The binder covers a surface made mostly of β-strands on a CBM2 domain-containing protein from Actinomycetes. Tryptophans and an isoleucine offer nonpolar packing there, among glutamines, a threonine, an aspartate and an arginine that can form hydrogen bonds. The binder is a 120-residue nanobody, numbered sequentially rather than by an antibody scheme. All structures and binding outcomes here are computed, not measured.

Target sequence: MSYAVVGQWNGGFQADVRVTAGSAPIRGWTVRWTYANGQTVAQSWSATITSSGSSVTATNVAYNGSLGAGASTTFGLIGSWTGSNTAPTPTCTATT

Starting nanobody: DVQLVESGGGLVQPGGSLRLSCAASGFIDSIKPMGWFRQAPGKEREFIGSIFMSDGGIFYAVSEKGRFTISRDNSKNTLYLQMNSLRPEDTAVYYCAAFAYRYGSNKLYWGQGTLVTVSS

A model of the two together, with the target as the first chain:
Amino acid sequence: MSYAVVGQWNGGFQADVRVTAGSAPIRGWTVRWTYANGQTVAQSWSATITSSGSSVTATNVAYNGSLGAGASTTFGLIGSWTGSNTAPTPTCTATT
Amino acid sequence: DVQLVESGGGLVQPGGSLRLSCAASGFIDSIKPMGWFRQAPGKEREFIGSIFMSDGGIFYAVSEKGRFTISRDNSKNTLYLQMNSLRPEDTAVYYCAAFAYRYGSNKLYWGQGTLVTVSS
């Protein structure tokens, strides 16, 4: 699973987040990360995103929650940043 | 890939209006939101806002103060920027951008830009 900043401009960025199933298939996923620099999510697609303070939770949508073993799906977002934009390390919880 | 062509730039007087267009072609089904940026001479590229082409959901950067309106024509795969009450400070190259899923990841594509000059 990965979080990559794929575009950055003054005050904003685009990120690509990849969810990869392990050795077992999954039927849903929840990805969590914490922004260290006060970043926020402005728009997102292919996931339902909610935030509490610096903590972000992204859950699958209807069409991308089921993944075969080793399969991947992605979601994307546009976010805001000031000063610094350190990429977080996401964690993933799956429904089997 | 995704190709973006801006048009509508030019010379306009302070207080005037201008409408920019951006035509998208290529792998347009991969586009999520589209947006507008600008870069004034000697300044960093500035985000204006973005719109989901499918449902029209819009995000505006806070610096716009309501003078600019983003819209789209989904049947023509065209993004618009309506600029009103133009000021000399709005002089910049205006870029169209597409936030698109290509080659297994989300990517950012840019047009060549169209110059807007606001001068009396």
């Amino acid at each position: 699973m990965s979080y990559a900043v794929v575009g950055q401009w003054n005050g904003g960025f685009q990120a690509d987040v990849r969810v990869t199933a392990g050795s077992a298939p999954i039927r849903g996923w929840t990805v969590r990360w914490t922004y260290a620099n006060g970043q926020t999510v402005a728009q997102s697609w292919s996931a339902t995103i909610t935030s509490s303070g610096s903590s972000v939770t992204a859950t699958n949508v209807a069409y991308n929650g089921s993944l075969g073993a080793g399969a991947s799906t992605t979601f994307g977002l546009i976010g805001s940043w000031t000063g610094s934009n350190t990429a977080p390390t996401p964690t993933c919880t799956a429904t089997t | 890939d995704v190709q973006l062509v801006e048009s509508g730039g030019g010379l306009v007087q302070p207080g005037g209006s201008l409408r920019l267009s951006c035509a998208a072609s290529g792998f347009i089904d991969s586009i999520k939101p589209m947006g507008w940026f600008r870069q004034a001479p000697g300044k960093e590229r500035e985000f204006i806002g973005s719109i989901f082409m499918s449902d029209g959901g819009i995000f505006y950067a806070v610096s716009e103060k309501g003078r600019f309106t983003i819209s789209r024509d989904n049947s023509k795969n065209t993004l618009y920027l309506q600029m009103n009450s133009l000021r000399p400070e709005d002089t910049a190259v205006y870029y169209c951008a597409a936030f698109a899923y290509r080659y297994g990841s989300n990517k950012l594509y840019w047009g060549q830009g169209t110059l807007v000059t606001v001068s009396s």

At the start, the nanobody's framework residues Phe37 and Phe47 lie against target Trp9, and all three CDR loops meet target Trp45. Each variant is built on and compared with the reference, the best design so far.

## Variant 1: position 99

The edit is phenylalanine 99 to aspartate, in CDR3, where the ring rests against target Trp9, Gln14, Trp45 and Ile78. The variant is predicted to bind far less tightly than the reference and is set aside. No reliable pose emerges. Probably a small, charged carboxylate cannot replace a ring in such nonpolar surroundings.

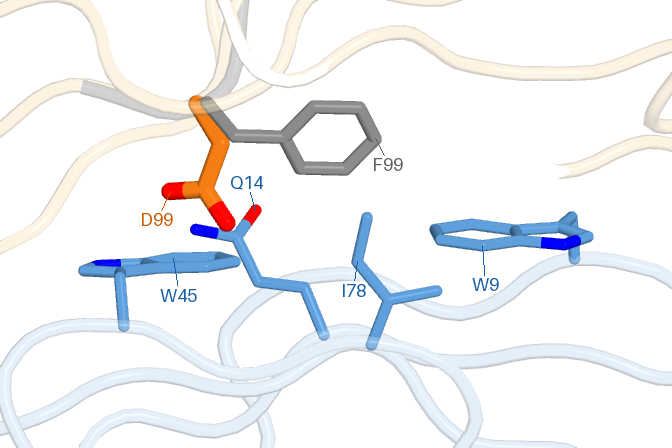
Phenylalanine 99 to aspartate, overlaid on the reference pose, with the old side chain gray, the new one orange, and target Trp9, Gln14, Trp45 and Ile78 blue. In every panel, a dashed line is a polar contact in that particular model; the discussion ignores those that don't recur across predictions.

## Variant 2: position 101

Tyrosine 101 to leucine changes a CDR3 residue that lies against target Thr74. The edit appears to improve predicted binding and is carried forward.

Leu101 keeps that packing. The binder gains hydrogen bonds from the Gly104 backbone to target Thr74 and from Ser105 to target Arg18, while losing one from the Lys107 backbone to target Gln14. The smaller side chain may let the loop settle more favorably.

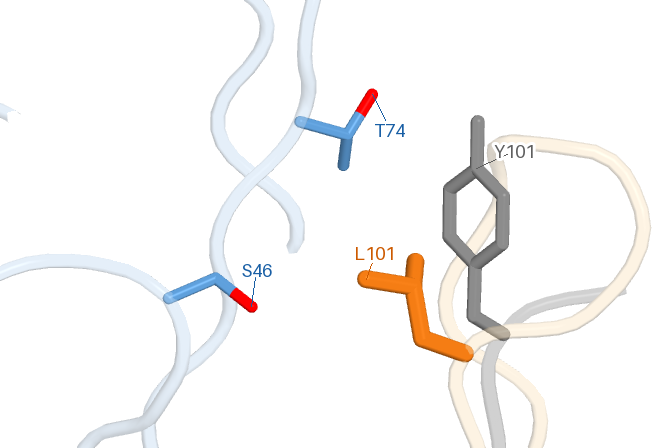
Tyrosine 101 to leucine, with target Ser46 and Thr74.

## Variant 3: positions 52, 58 and 101

This variant combines phenylalanine 52 to asparagine, isoleucine 58 to serine and leucine 101 to serine. In CDR2, Phe52 covers target Gln43 and Trp45 and Ile58 grazes Gln43, while Leu101 meets target Thr74. If these edits go ahead, the reference is expected to remain much the better binder, so they are dropped.

Asn52 only brushes target Gln43 and Ser44, and Ser58 grazes Gln43. Ser101 has no lasting contact, and the recently gained hydrogen bonds disappear. Lost nonpolar packing is a plausible cause, though no single edit can be blamed.

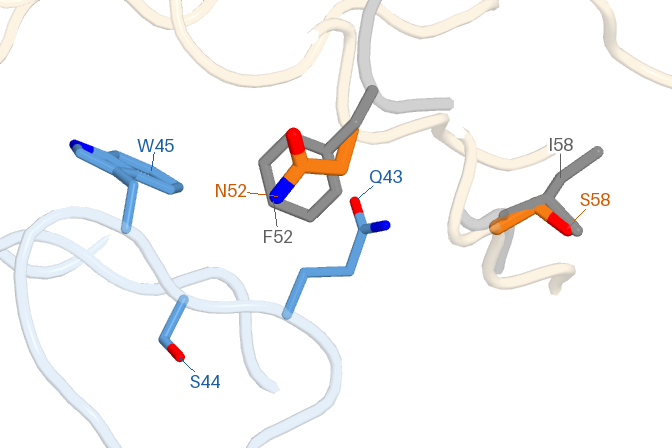
Phenylalanine 52 to asparagine and isoleucine 58 to serine, with target Gln43, Ser44 and Trp45.

## Variant 4: positions 50, 52 and 106

The edits are serine 50 to leucine, phenylalanine 52 to methionine and asparagine 106 to serine. Ser50 hydrogen-bonds to target Gln43, and Phe52 packs against Gln43 and Trp45. In CDR3, Asn106 both packs against and hydrogen-bonds to target Asp16 and Trp45. It also bonds to the backbone of target Phe75, and through its own backbone to Asp16.

The modelled complex is far weaker than the reference's, and the edits are discarded. The binder cannot be placed with confidence. Disrupted hydrogen bonding at 50 and 106 may contribute, but the effects cannot be separated.

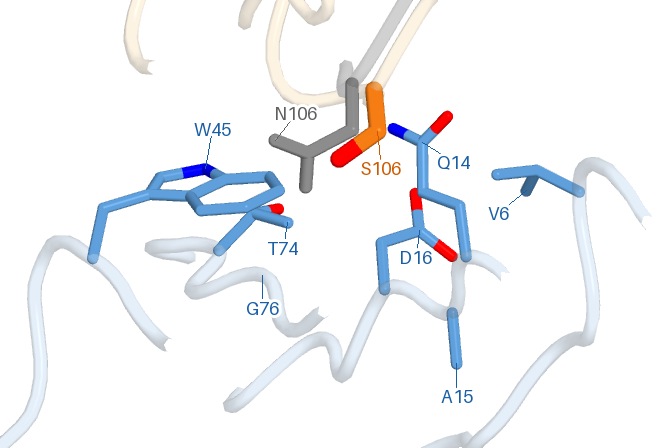
Asparagine 106 to serine, with target residues including Gln14, Asp16 and Trp45.

## Variant 5: position 32

Lysine 32 to tryptophan replaces a CDR1 side chain lying against target Trp45. In the prediction, this appears to impair binding severely, so lysine stays. There is no dependable pose to inspect, but a rigid indole may not fit where a flexible lysine does.

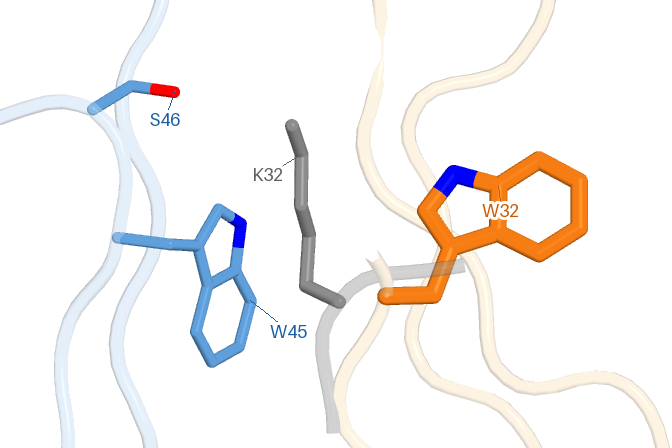
Lysine 32 to tryptophan, overlaid on the reference pose, with target Trp45 and Ser46.

## Variant 6: position 32 again

Lysine 32 to tyrosine puts a smaller aromatic at the same contact with target Trp45. With this edit made, the reference is expected to be the better binder by far, and it stands.

Tyr32 does pack against Trp45, and binder Leu108 gains contact with target Trp9. However, binder Phe52 loses its packing on Trp45, and Gly104 and Ser105 lose their hydrogen bonds to target Arg18. Both substitutions at 32 suggest that a ring here disturbs the surrounding fit.

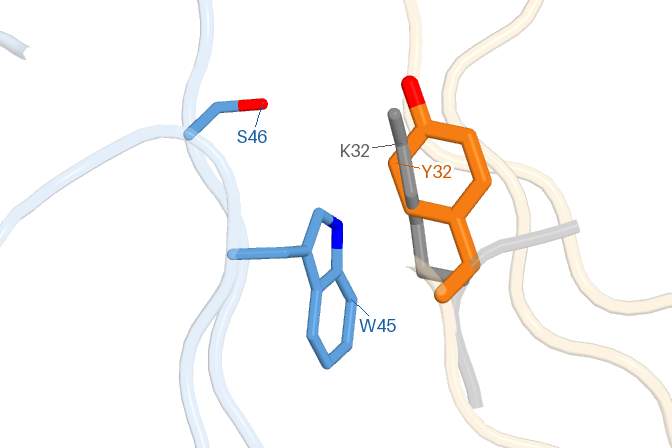
Lysine 32 to tyrosine, with target Trp45 and Ser46.

## Variant 7: position 106

Asparagine 106 to valine alters the residue bonded to target Asp16, Trp45 and Phe75. The variant is computed to bind much less tightly than the reference and is not kept. The nanobody adopts a different pose, with Val106 against target Ile78. Valine's side chain cannot hydrogen-bond, which suggests that the asparagine's network helps fix the binder's orientation.

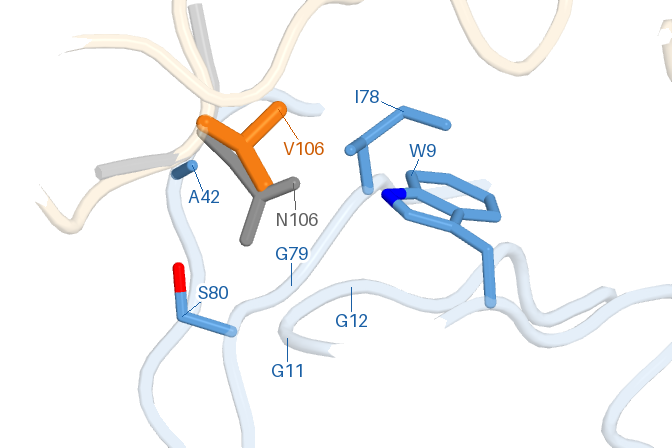
Asparagine 106 to valine, with the old binder overlaid on the new pose near target Trp9, Ala42, Ile78 and Ser80.

## Variant 8: positions 52, 58 and 99

Here the edits are phenylalanine 52 to threonine, isoleucine 58 to aspartate and phenylalanine 99 to histidine. Phe52 covers target Gln43 and Trp45, Ile58 skims Gln43, and Phe99 sits among target Trp9, Gln14, Trp45 and Ile78. Together they appear to impair predicted binding greatly, and none is retained. No convincing pose is found. Making both aromatic contacts more polar is a likely cost, although histidine is not tested alone.

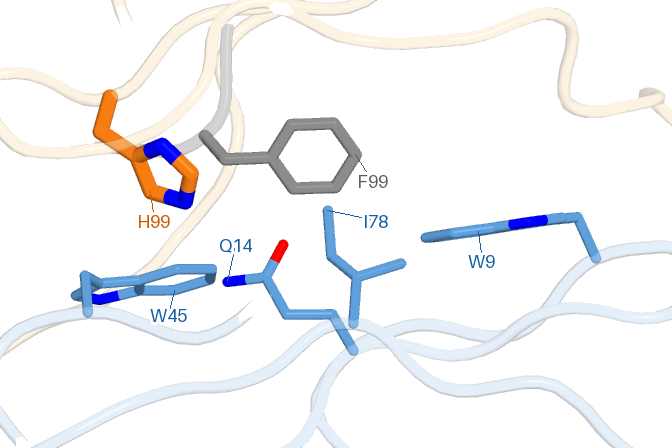
Phenylalanine 99 to histidine, with target Trp9, Gln14, Trp45 and Ile78.

## Variant 9: positions 33, 52 and 55

Proline 33 to valine comes with phenylalanine 52 to lysine and aspartate 55 to asparagine. Pro33, in CDR1, rests on target Trp45 and Phe52 on Gln43 and Trp45, while Asp55, in CDR2, has no stable contact. If these edits are made, the reference is predicted to bind far better, so it stays.

Val33 packs against target Trp45 and Ile78, and Lys52 hydrogen-bonds to the backbone of target Ser44. Binder Asn106, however, loses its backbone bond to target Asp16. That loss and the missing ring may outweigh the new contacts.

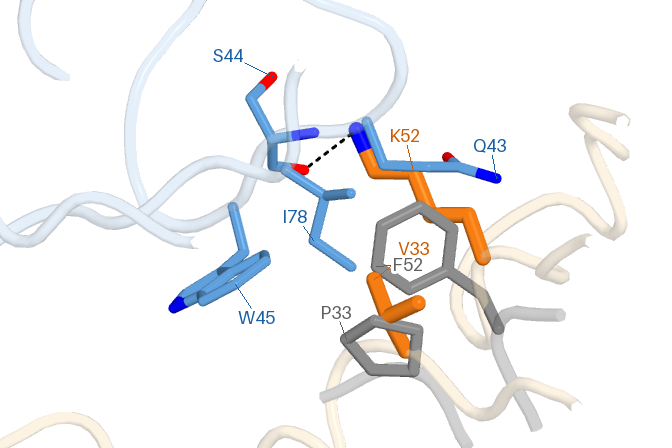
Proline 33 to valine and phenylalanine 52 to lysine, with target Gln43, Ser44, Trp45 and Ile78.

## Variant 10: position 105

Serine 105 to arginine replaces a CDR3 residue that hydrogen-bonds to target Arg18. The variant is predicted to bind more tightly and becomes the reference. Arg105 packs against Arg18, bringing two positive charges close. Arginines can stack despite their charge, and the added contact may outweigh the repulsion.

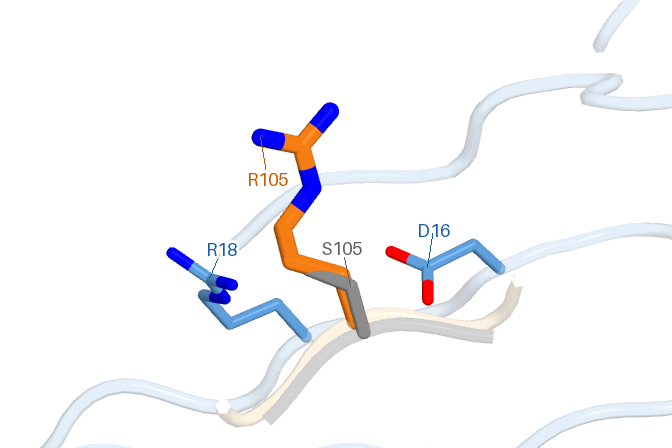
Serine 105 to arginine, with target Asp16 and Arg18.

## Variant 11: position 33

Proline 33 to alanine removes the ring resting on target Trp45. This appears to impair modelled binding sharply, and the reference is unchanged.

The pose shifts, leaving Ala33 just within reach of target Trp9. Binder Ser50 and Phe52 lose their contacts with target Gln43, and Leu101 loses its packing on target Thr74. In this sequence, proline seems to help seat the binder.

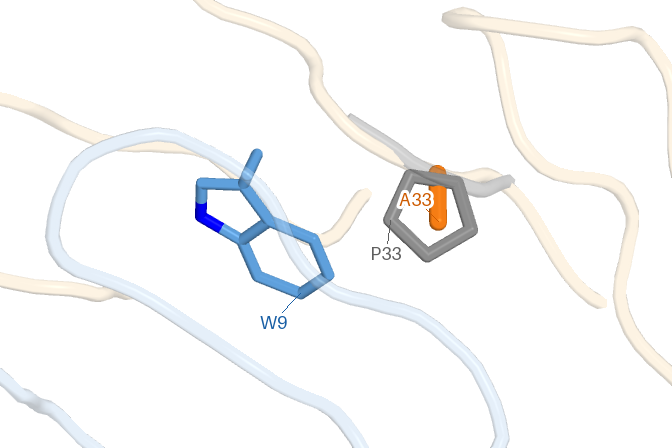
Proline 33 to alanine, with the old binder overlaid on the new pose near target Trp9.

## Variant 12: position 106 again

Asparagine 106 to threonine puts a hydroxyl in place of the amide that engages target Asp16, Trp45 and Phe75. If it goes ahead, the reference is expected to be the better binder, so asparagine stays.

Thr106 keeps side-chain and backbone bonds to Asp16 and packs against target Gln14, but lacks the bonds to Trp45 and Phe75. The charge of binder Arg105 also no longer sits close to target Arg18. Threonine apparently does only part of the amide's job.

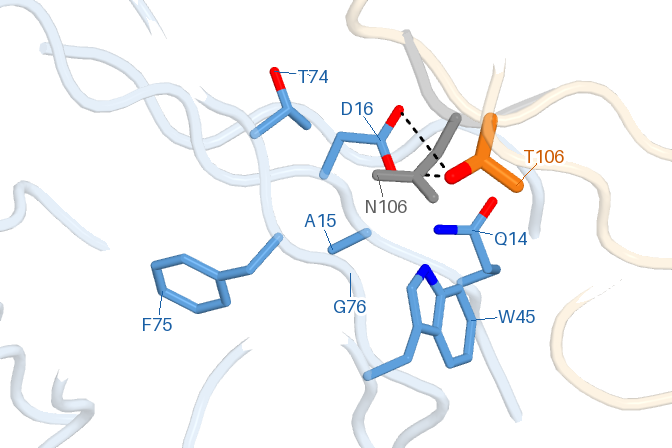
Asparagine 106 to threonine, with target residues including Gln14, Asp16, Trp45 and Phe75.

## Variant 13: position 101 again

Leucine 101 to threonine shortens the side chain lying against target Thr74. The computed complex is less tight than the reference's, and leucine is retained. Thr101 only skims target Trp45 and Thr74, and binder Gly104 loses its backbone bond to Thr74. Threonine probably has too little nonpolar reach to support the loop.

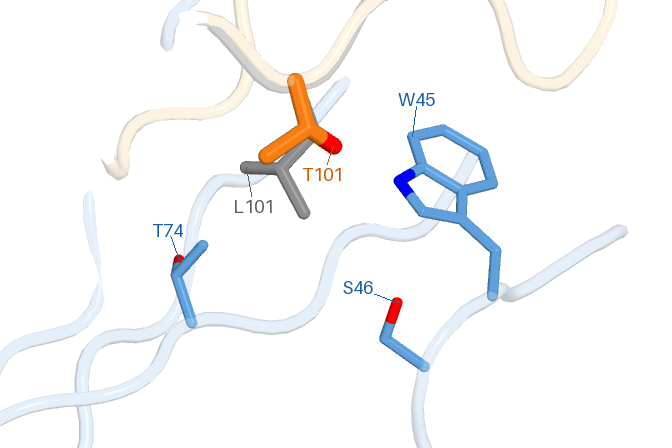
Leucine 101 to threonine, with target Trp45, Ser46 and Thr74.

## Variant 14: positions 52, 102 and 107

The edits are phenylalanine 52 to leucine, arginine 102 to leucine and lysine 107 to arginine. Phe52 covers target Gln43 and Trp45. In CDR3, Arg102 has no lasting contact and Lys107 grazes target Gln14. The combination appears to improve predicted binding, and all three edits are carried forward.

Leu52 lightly touches target Gln43, Ser44 and Trp45, Leu102 makes no stable contact, and Arg107 still grazes Gln14. These contacts do not explain the gain, and no one edit can be credited.

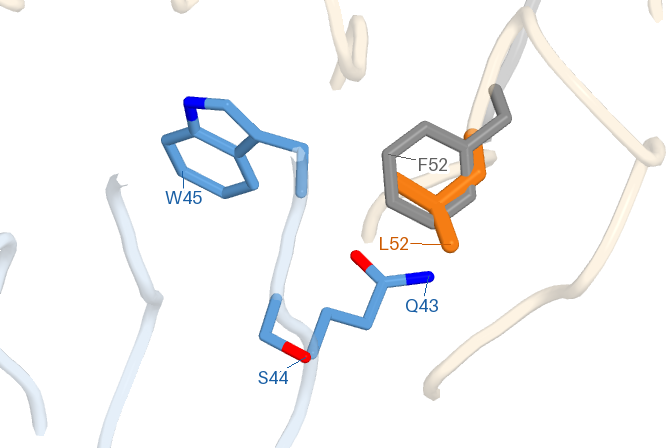
Phenylalanine 52 to leucine, with target Gln43, Ser44 and Trp45.

## Variant 15: positions 33, 57 and 101

Proline 33 to leucine joins glycine 57 to arginine and leucine 101 to isoleucine. Pro33 meets target Trp45, the backbone of Gly57 in CDR2 hydrogen-bonds to target Gln43, and Leu101 meets target Thr74. With these edits made, the reference is predicted to be far the better binder, and it stands.

The pose is too uncertain to read. Crowding at 33, lost backbone freedom at 57 or altered branching at 101 could each contribute.

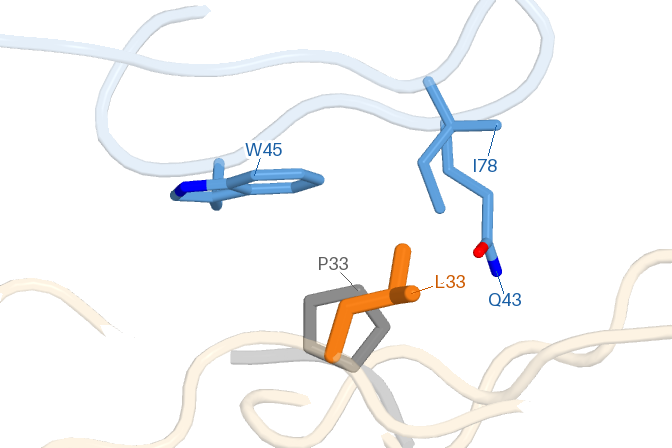
Proline 33 to leucine, overlaid on the reference pose, with target Gln43, Trp45 and Ile78.

## Variant 16: positions 52, 54 and 107

This variant carries leucine 52 to glutamine, serine 54 to aspartate and arginine 107 to lysine. Leu52 brushes target Gln43, Ser44 and Trp45, Ser54 in CDR2 has no stable contact, and Arg107 grazes target Gln14. The variant is predicted to bind about as tightly as the reference, which is kept.

Gln52 packs against Gln43 and hydrogen-bonds to the Ser44 backbone, while contacts at 54 and 107 are unchanged. Position 52 thus seems able to accept a polar residue, at least in this company.

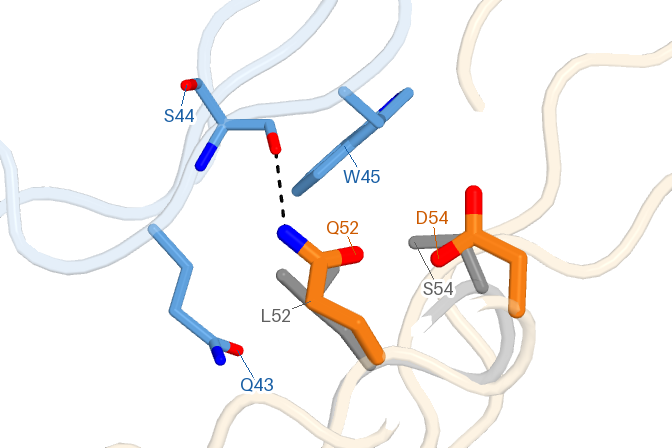
Leucine 52 to glutamine and serine 54 to aspartate, with target Gln43, Ser44 and Trp45.

## Variant 17: positions 29, 33 and 55

The edits are aspartate 29 to serine, proline 33 to alanine and aspartate 55 to asparagine. Pro33 rests on target Trp45, while neither Asp29 in CDR1 nor Asp55 touches the target consistently. Together they appear to improve computed binding, and the variant becomes the reference.

Ala33 only brushes target Trp45 and Ile78, and Ser29 and Asn55 make no lasting contact, so the contacts leave the gain unexplained. Alanine alone was strongly unfavorable in variant 11. Removing two negative charges, or the intervening edits such as leucine at 52, may account for the difference.

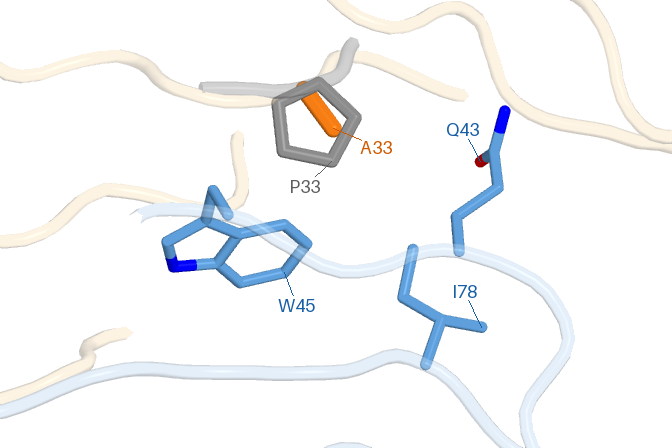
Proline 33 to alanine, with target Gln43, Trp45 and Ile78.

## The resulting design

Variant 17 is the best overall, with a confidently modelled interface and far better predicted binding than the start. Its new residues are Ser29, Ala33, Leu52, Asn55, Leu101, Leu102, Arg105 and Arg107.

Final nanobody: DVQLVESGGGLVQPGGSLRLSCAASGFISSIKAMGWFRQAPGKEREFIGSILMSNGGIFYAVSEKGRFTISRDNSKNTLYLQMNSLRPEDTAVYYCAAFALLYGRNRLYWGQGTLVTVSS

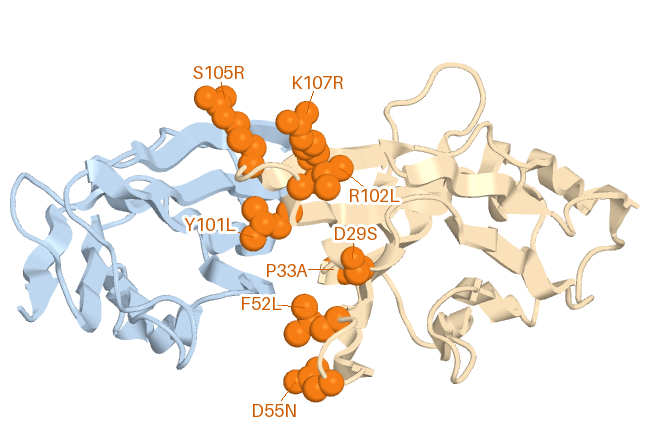
The whole final complex, with the target pale blue, the binder pale orange and side chains that differ from the start as orange spheres.

## What this target wants

The predictions favor a binder anchored by phenylalanine at 99, among target Trp9, Gln14, Trp45 and Ile78, and asparagine at 106, bonded to target Asp16, Trp45 and Phe75. Around these, they prefer flexible lysine at 32 on target Trp45, leucine at 101 on target Thr74, and arginine over serine at 105 beside target Arg18.

Binder Phe37 and Phe47 cover target Trp9, while Ser50, Gly57 and Phe59 engage target Gln43, though none is tested alone. Position 52 need not be aromatic, since leucine and glutamine both serve in combination with other edits. At 33, proline or alanine fits, with alanine depending on the rest of the sequence.

The predictions argue against aspartate at 99, large aromatics at 32, threonine at 101 and any tested replacement of the amide at 106. Valine and leucine at 33 also warrant caution, although that evidence comes only from combined edits.